Side-chain replacements in a nanobody against the Fic protein

Target, the filamentation induced by cAMP protein Fic from Pseudomonadota: MLYMLDAVEKTAAEGITTIQDINSLLLDYKHCIRAKHKFYSQDLINNLFSYPYTKIEFVQHDLKVSRLTATRYLDVLAEDGLLVKRKFGRSNHYINEPLFRILTGEPPPTGE

Starting nanobody: QVQLQESGGGLEQPGGSLRLSCATSGVISRILIMGWYRQAPGKQRELVATFISRPYPTYADFVEGRFTISRDNAKNTVYLQMNGLRPEDTAVYYCHAMLREGEGDRADEYWGQGTQVTVSS

The predicted pose of the binder on its target:
Amino acid sequence: MLYMLDAVEKTAAEGITTIQDINSLLLDYKHCIRAKHKFYSQDLINNLFSYPYTKIEFVQHDLKVSRLTATRYLDVLAEDGLLVKRKFGRSNHYINEPLFRILTGEPPPTGE
Amino acid sequence: QVQLQESGGGLEQPGGSLRLSCATSGVISRILIMGWYRQAPGKQRELVATFISRPYPTYADFVEGRFTISRDNAKNTVYLQMNGLRPEDTAVYYCHAMLREGEGDRADEYWGQGTQVTVSS
Repeated sequence: MLYMLDAVEKTAAEGITTIQDINSLLLDYKHCIRAKHKFYSQDLINNLFSYPYTKIEFVQHDLKVSRLTATRYLDVLAEDGLLVKRKFGRSNHYINEPLFRILTGEPPPTGE
Repeated sequence: QVQLQESGGGLEQPGGSLRLSCATSGVISRILIMGWYRQAPGKQRELVATFISRPYPTYADFVEGRFTISRDNAKNTVYLQMNGLRPEDTAVYYCHAMLREGEGDRADEYWGQGTQVTVSS
């Protein structure tokens, strides 16, 4: 009985810590992007935190911008160090590396 | 008022090592980003290595495992250990941070004055 209760408490505490870490990271990204770029929007933040990676097509769809504009936004964020640009197969992925590490406990895969 | 001060640059031979440090002064409530950029003559400033909100660093591809960024959280100081130096690493290295100072709720960007690293035979 005490065994099981201790395990449940530990698992719940770990889940709460993960959520807190994601929220803290999201706020840091929001503050950094808003301070540096006029293209900041809540839709952009939501896109960057929906999955631990994003793509030009996702940003085009979510922000309703051209491919050229989406590419510019993502390349600028990669130059800032907020995203890591990696090629997987035929397409570039822009990885939110801190988010990937929070969710999986491991570094993101290196592309080719 | 927050200020960043780099040190540790200098002249080295190919294959040599240097350790850069960046000390932060002022009242800081939270460091959001802290790391290193470099700028070679005639080139744009480019990211070298950075911490983003978390303990795990991000490195530019050209680093190729040769440089290691580390931090001392008690001193709000970051270090860049540069091993296997190459002539193309010749640049001014800038400490960079985005942080909230004092009681402010807005992040601001800060740059150091730069430290010269020169790699030549």

The site was a mostly helical surface running from target D21 to K36, together with a loop at G81 and L82, the strand residue R86 and a helical stretch around P98. The nanobody's CDR1 lay over target S24, D28 and C32, its CDR2 reached across target Y29, L82 and P98, and its CDR3 met target H31, C32 and K36. In the framework, Y37 hydrogen-bonded to the backbone of target E79 and D80, and D61 formed a salt bridge with target R86.

All structures and effects here were computed by prediction, and binding was never measured. Residues are numbered sequentially along each chain, not by an antibody scheme, and belong to the nanobody unless marked as the target's.

Trial 1. I33L in CDR1 and R100T in CDR3 were together predicted to stabilize the complex. I33 had rested against target C32, whereas the leucine only grazed target D80 and L82. The short threonine gave up the arginine's hydrogen bond to target H31, and I52 lost contact with target G81. These losses do not explain the gain, and neither replacement was tested alone. Both were carried forward.

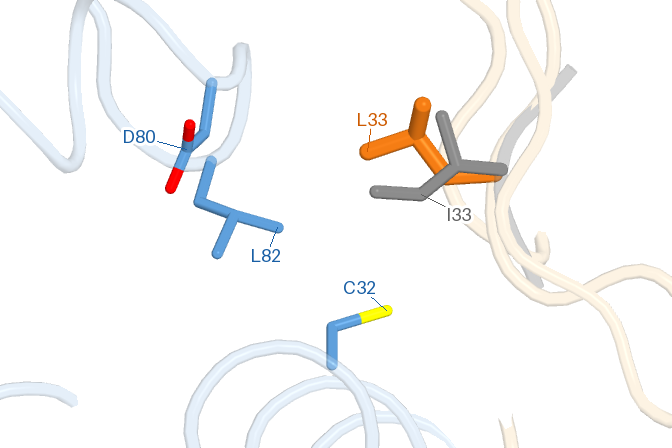
I33L beside target C32, D80 and L82, with the old side chain in gray, the new one in orange and target residues in blue. The close-ups each come from a single predicted structure, whose polar contacts are dashed; the text counts only contacts that most of the models share.

Trial 2. The predicted effect of I52Y in CDR2 with A107Y in CDR3 was strongly negative. In the best design so far, I52 lay against target Y29 and L82, and A107 against target H31. With both tyrosines present, the nanobody could not be placed reliably. One or both rings may have been too large for the available space, and the pair was dropped.

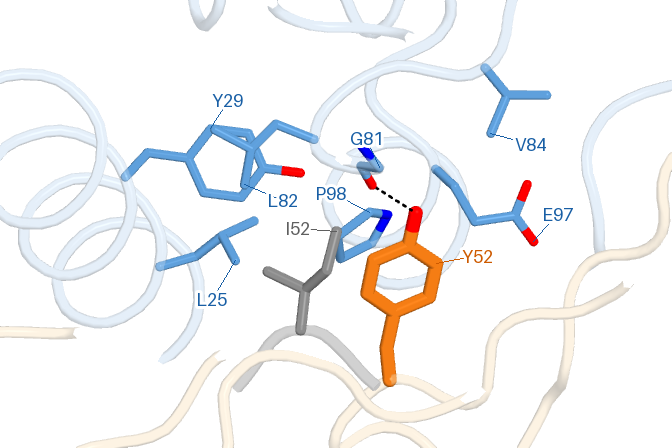
I52Y among target L25, Y29, G81, L82 and P98.

Trial 3. P57D in CDR2 was predicted to be highly deleterious and was discarded. The proline had only brushed target E97, yet the variant had no dependable binding arrangement. Proline restricts the backbone and may have held the loop in shape, while an aspartate could also have been repelled by target E97.

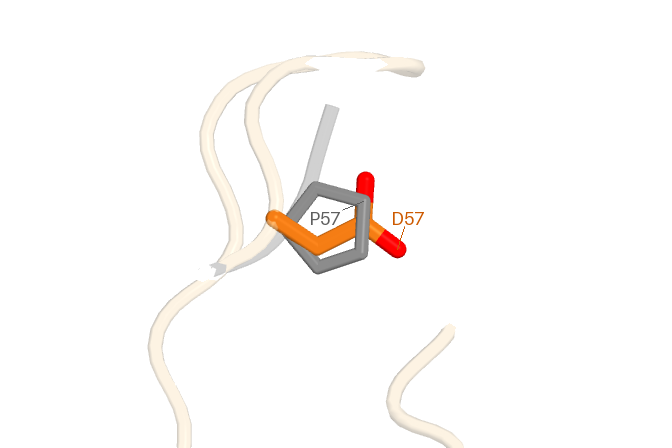
P57D laid onto the earlier design's pose, with no target residue near enough to draw.

Trial 4. L32H in CDR1 was superior by the score. The leucine had packed against target D28, H31 and C32. Histidine stayed against target D28 and H31 and added a hydrogen bond to the aspartate, suggesting that a polar ring suited this partly charged helix face. Nearby, L33 gained contact with target C32, while S53 gained a hydrogen bond to target S24 and contact with target L25. This became the best design so far.

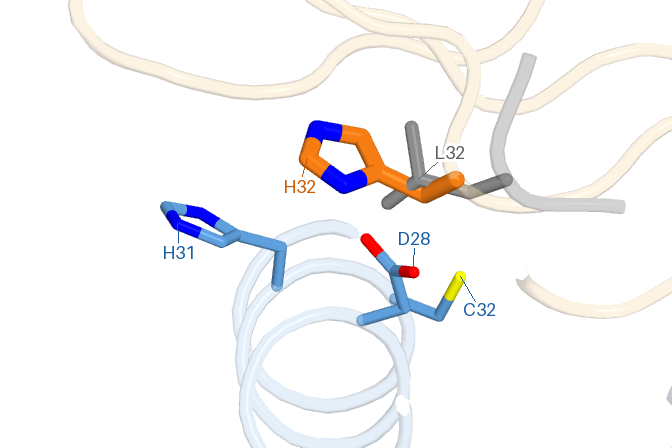
L32H with target D28, H31 and C32.

Trial 5. Y56H in CDR2 was predicted to be neutral and was not kept. The tyrosine had touched target R101 and I102, while the smaller ring reached only the arginine. R54 picked up the contact with target I102, which may have offset the loss.

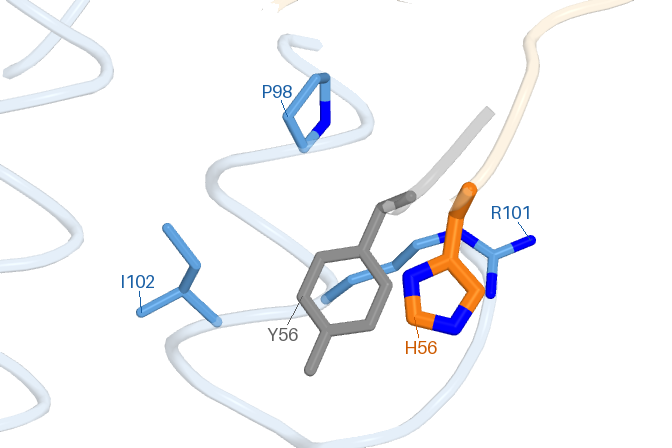
Y56H near target P98, R101 and I102.

Trial 6. E101L in CDR3 left the score essentially unchanged. Neither side chain made a lasting contact with the target, so exchanging a charge for a hydrophobic group probably had little to act on. E101 stayed.

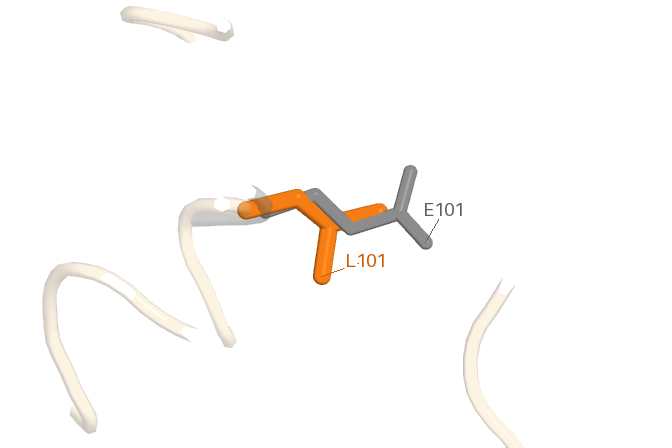
E101L, with no target residue close enough to appear.

Trial 7. M98K in CDR3 was predicted to destabilize the complex severely. Methionine had lain against target C32 and K36, and with lysine the nanobody's position became uncertain. A positive charge was probably unwelcome in a nonpolar contact beside the target's own lysine. The replacement was rejected.

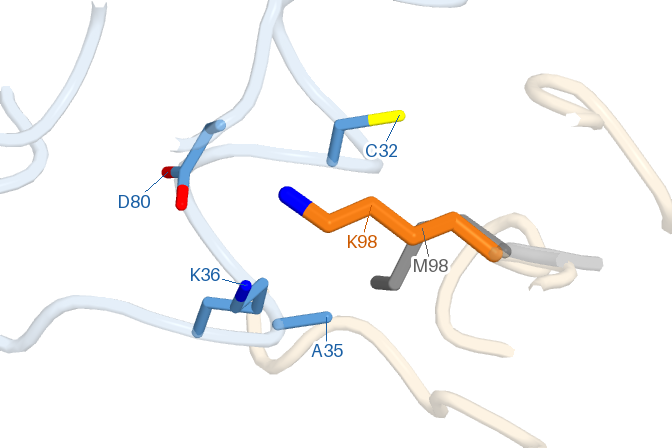
M98K superimposed on the earlier design's pose, with target C32, A35, K36 and D80.

Trial 8. With H32Y in CDR1, the design was inferior by the score. Tyrosine covered target D28, H31 and C32 but lacked the histidine's hydrogen bond to the aspartate. S53 also lost its bond to target S24, and M98 its contact with target K36. The longer ring seemingly could not place its polar group as usefully, and H32 remained.

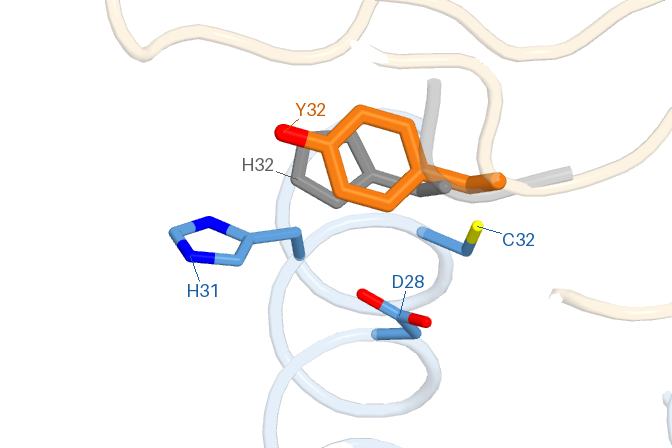
H32Y alongside target D28, H31 and C32.

Trial 9. T50Y in CDR2 had a large negative predicted effect and was dropped. Threonine had scarcely reached target G81, whereas tyrosine hydrogen-bonded to that residue's backbone. Elsewhere, E109 stopped packing against target K36. These contacts do not readily explain so large a decline, although fitting in the ring may have strained the interface.

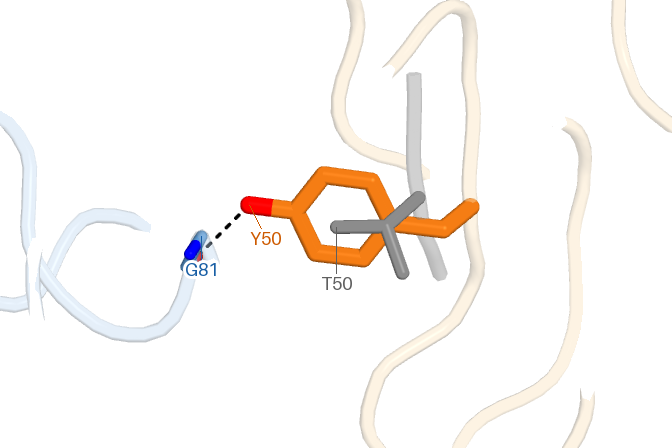
T50Y next to target G81.

Trial 10. Y56F in CDR2 and D105I in CDR3 were jointly predicted to be neutral. Phenylalanine kept the contact with target R101 but not with target I102, and position 105 stayed at the fringe of target H31. Neither the tyrosine hydroxyl nor the aspartate charge appeared essential. The best design so far was unchanged.

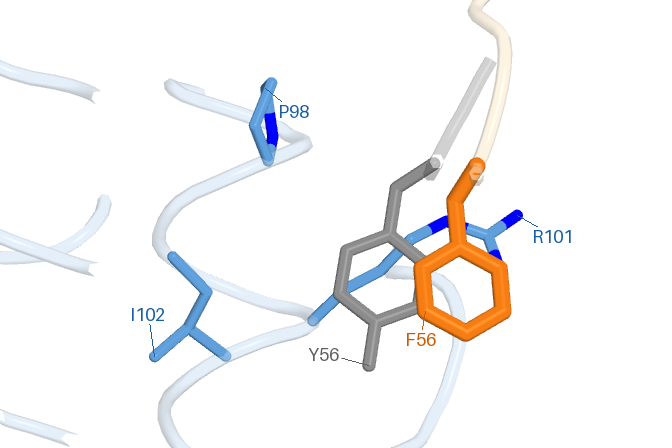
Y56F with target P98, R101 and I102.

Trial 11. L33W in CDR1, combined with S53R and Y56S in CDR2, was far inferior by the score. L33 had contacted target C32 and L82, S53 had hydrogen-bonded to target S24 and D28, and Y56 had leaned on target R101 and I102. No trustworthy complex emerged for the variant. Crowding at positions 33 and 53 or loss of the ring at 56 could each have contributed, and all three replacements were discarded.

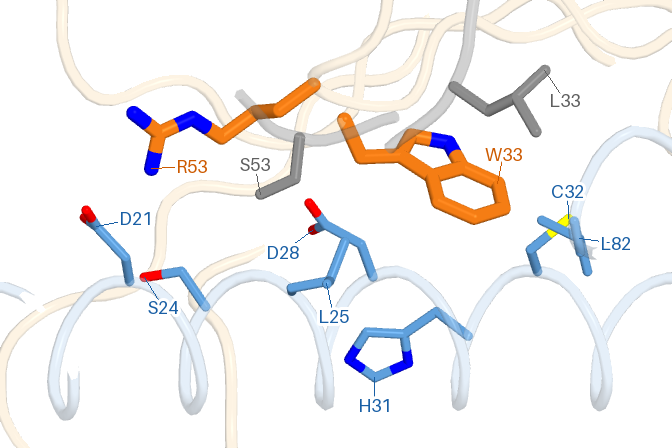
S53R and L33W amid target S24, L25, D28, C32 and L82.

Trial 12. R54S in CDR2, with M98H and L99A in CDR3, was predicted to be deleterious. The serine touched target P98 but forfeited the arginine's salt bridge to target D21. H98 kept the contacts with target C32 and K36, and position 99 remained off the interface. I52 exchanged target L82 for target D28, and S53 lost target L25. The missing salt bridge and the greater polarity at 98 were both plausible causes. None of the three was kept.

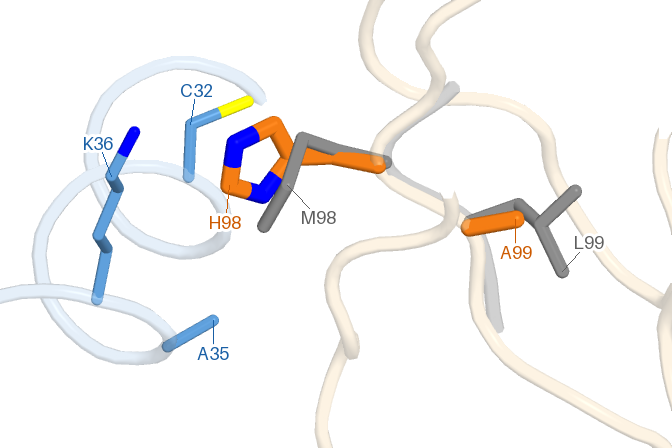
M98H and L99A with target C32, A35 and K36.

Trial 13. The CDR2 pair I52F and Y56F had no appreciable predicted effect. F52 retained the isoleucine's contacts with target L25, Y29, L82 and P98 and added target D28, while F56 still met target R101 and I102. R30 gained contact with target L27 and a bond to the backbone of target S24. S53 gained a bond from its backbone to target D28 but no longer packed against that residue or target L25. Gains and losses apparently balanced, and the pair was not adopted.

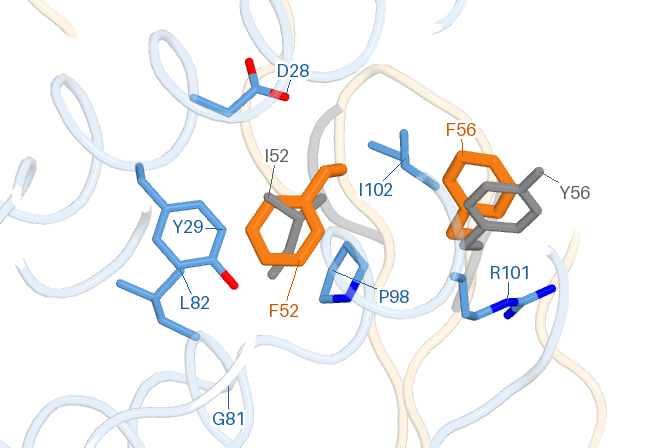
I52F and Y56F among target D28, Y29, L82, P98, R101 and I102.

Trial 14. A107D in CDR3 was predicted to be strongly destabilizing. Alanine had sat against target H31, and the aspartate variant could not be positioned with confidence. This close contact may have left too little room or water for a carboxylate. A107 was retained.

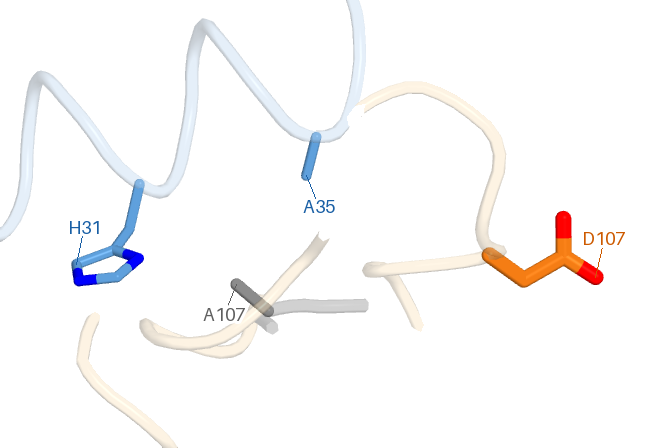
A107D overlaid on the earlier design's pose, beside target H31 and A35.

Trial 15. By the score, R30Y in CDR1 was on a par with the best design so far. Arginine had made a hydrogen bond to target S24 and a salt bridge with target D28, and tyrosine merely skimmed both. Those polar interactions may have been worth little, as often happens where water competes for them. R30 stayed.

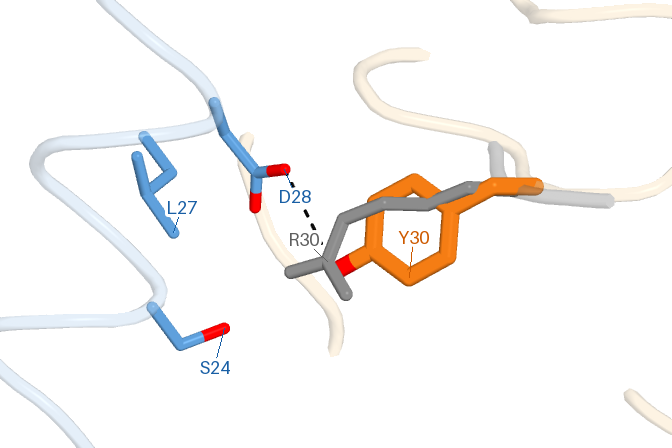
R30Y near target S24, L27 and D28.

Trial 16. For T58L in CDR2, the predicted effect was sharply negative. Threonine had lightly touched target G81, V84, E97 and P98, and leucine left the binding arrangement unresolved. Threonine branches at its first side-chain carbon and leucine one carbon farther out, so the new shape may have fitted poorly. It was not carried forward.

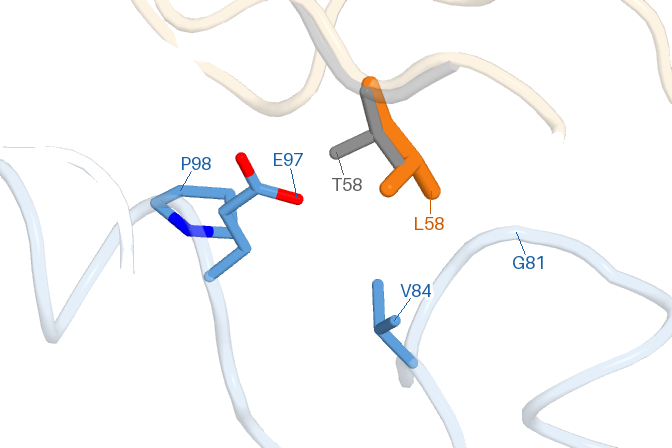
T58L placed on the earlier design's pose, with target G81, V84, E97 and P98.

Trial 17. R30Y and L33F, both in CDR1, were predicted to destabilize the complex greatly and were discarded. Y30 hydrogen-bonded to target D28 in place of the arginine's interactions, and F33 added target G81 to the leucine's contacts with target C32 and L82. I52 traded target P98 for target D28, while S53 lost its packing against target L25 and D28. Since R30Y alone had been neutral, the likely cause was the ring at 33, by itself or with Y30, perhaps through displacing CDR2.

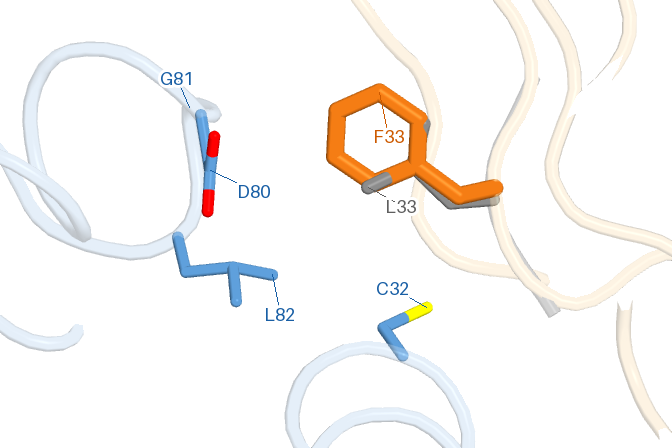
L33F with target C32, D80, G81 and L82.

Trial 18. T58I in CDR2, with M98I and D105E in CDR3, was predicted to be beneficial. I58 settled against target G81 and E97, which threonine had only grazed. Unlike leucine, it kept threonine's branching while adding nonpolar surface. I98 preserved the contacts with target C32 and K36, and E105 remained marginal at target H31. Y56 gained target L25 and P98, although hydrogen bonds were lost from Y37 to the backbone of target E79 and D80 and from S53 to target S24. Better packing may have outweighed these losses, but no single replacement can be credited. All three were carried forward.

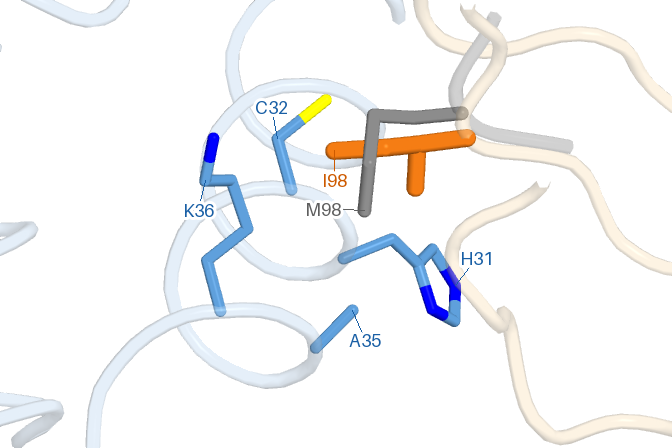
M98I beside target H31, C32, A35 and K36.

Trial 19. H32I in CDR1 was much inferior by the score and was rejected. Isoleucine still lay against target D28 and H31 but could not hydrogen-bond to the aspartate. R30 lost its bond to target S24, and Y56 shifted from target L25 and I102 to target R101. As with leucine and tyrosine here, packing alone seemed a poor substitute for the histidine's polar contact.

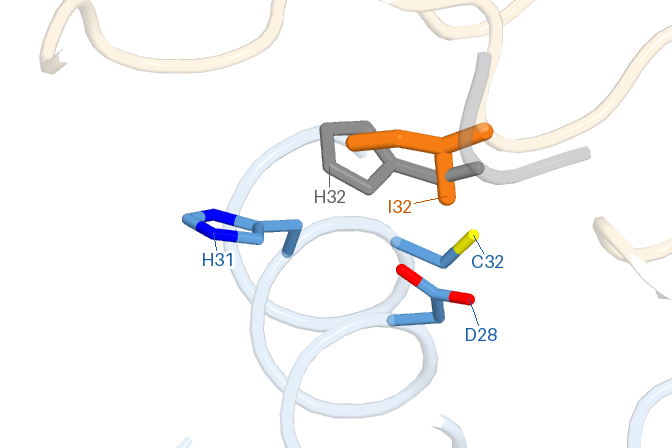
H32I with target D28, H31 and C32.

The best design overall came from trial 18 and carried L32H, I33L, T58I, M98I, R100T and D105E. It was far superior to the starting nanobody by the score, and its interface was predicted with confidence.

Final sequence: QVQLQESGGGLEQPGGSLRLSCATSGVISRIHLMGWYRQAPGKQRELVATFISRPYPIYADFVEGRFTISRDNAKNTVYLQMNGLRPEDTAVYYCHAILTEGEGERADEYWGQGTQVTVSS

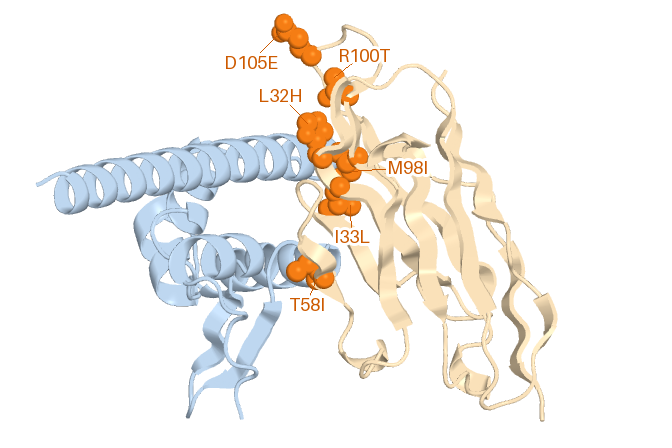
The whole final complex, with the target in pale blue, the nanobody in pale orange and side chains that differ from the start as orange spheres.

Against this target, the predictions favored polar partners around target D28, flanked by moderately sized hydrophobic side chains. The clearest preference was for histidine at 32, which both packed and hydrogen-bonded where leucine, tyrosine and isoleucine only packed. S53 and R30 also engaged target D28, although R30 could be exchanged for tyrosine at little predicted cost.

The favored packing came from L33 and I98 at target C32, I52 at target Y29 and L82, the beta-branched I58 at target G81 and E97, and the small A107 at target H31. Y56 covered target L25, P98 and I102, and other rings were tolerated there. D61 and E109 formed salt bridges with target R86 and K36, respectively, but were never varied.

The predictions disfavored lysine at 98, aspartate at 57 or 107, leucine at 58 and tyrosine at 50. Large aromatics at 33 also fared badly, though they were tested only in combinations. An added contact or hydrogen bond was not enough by itself, and the predictions appeared to favor side chains whose size, branching and polarity matched their part of the site.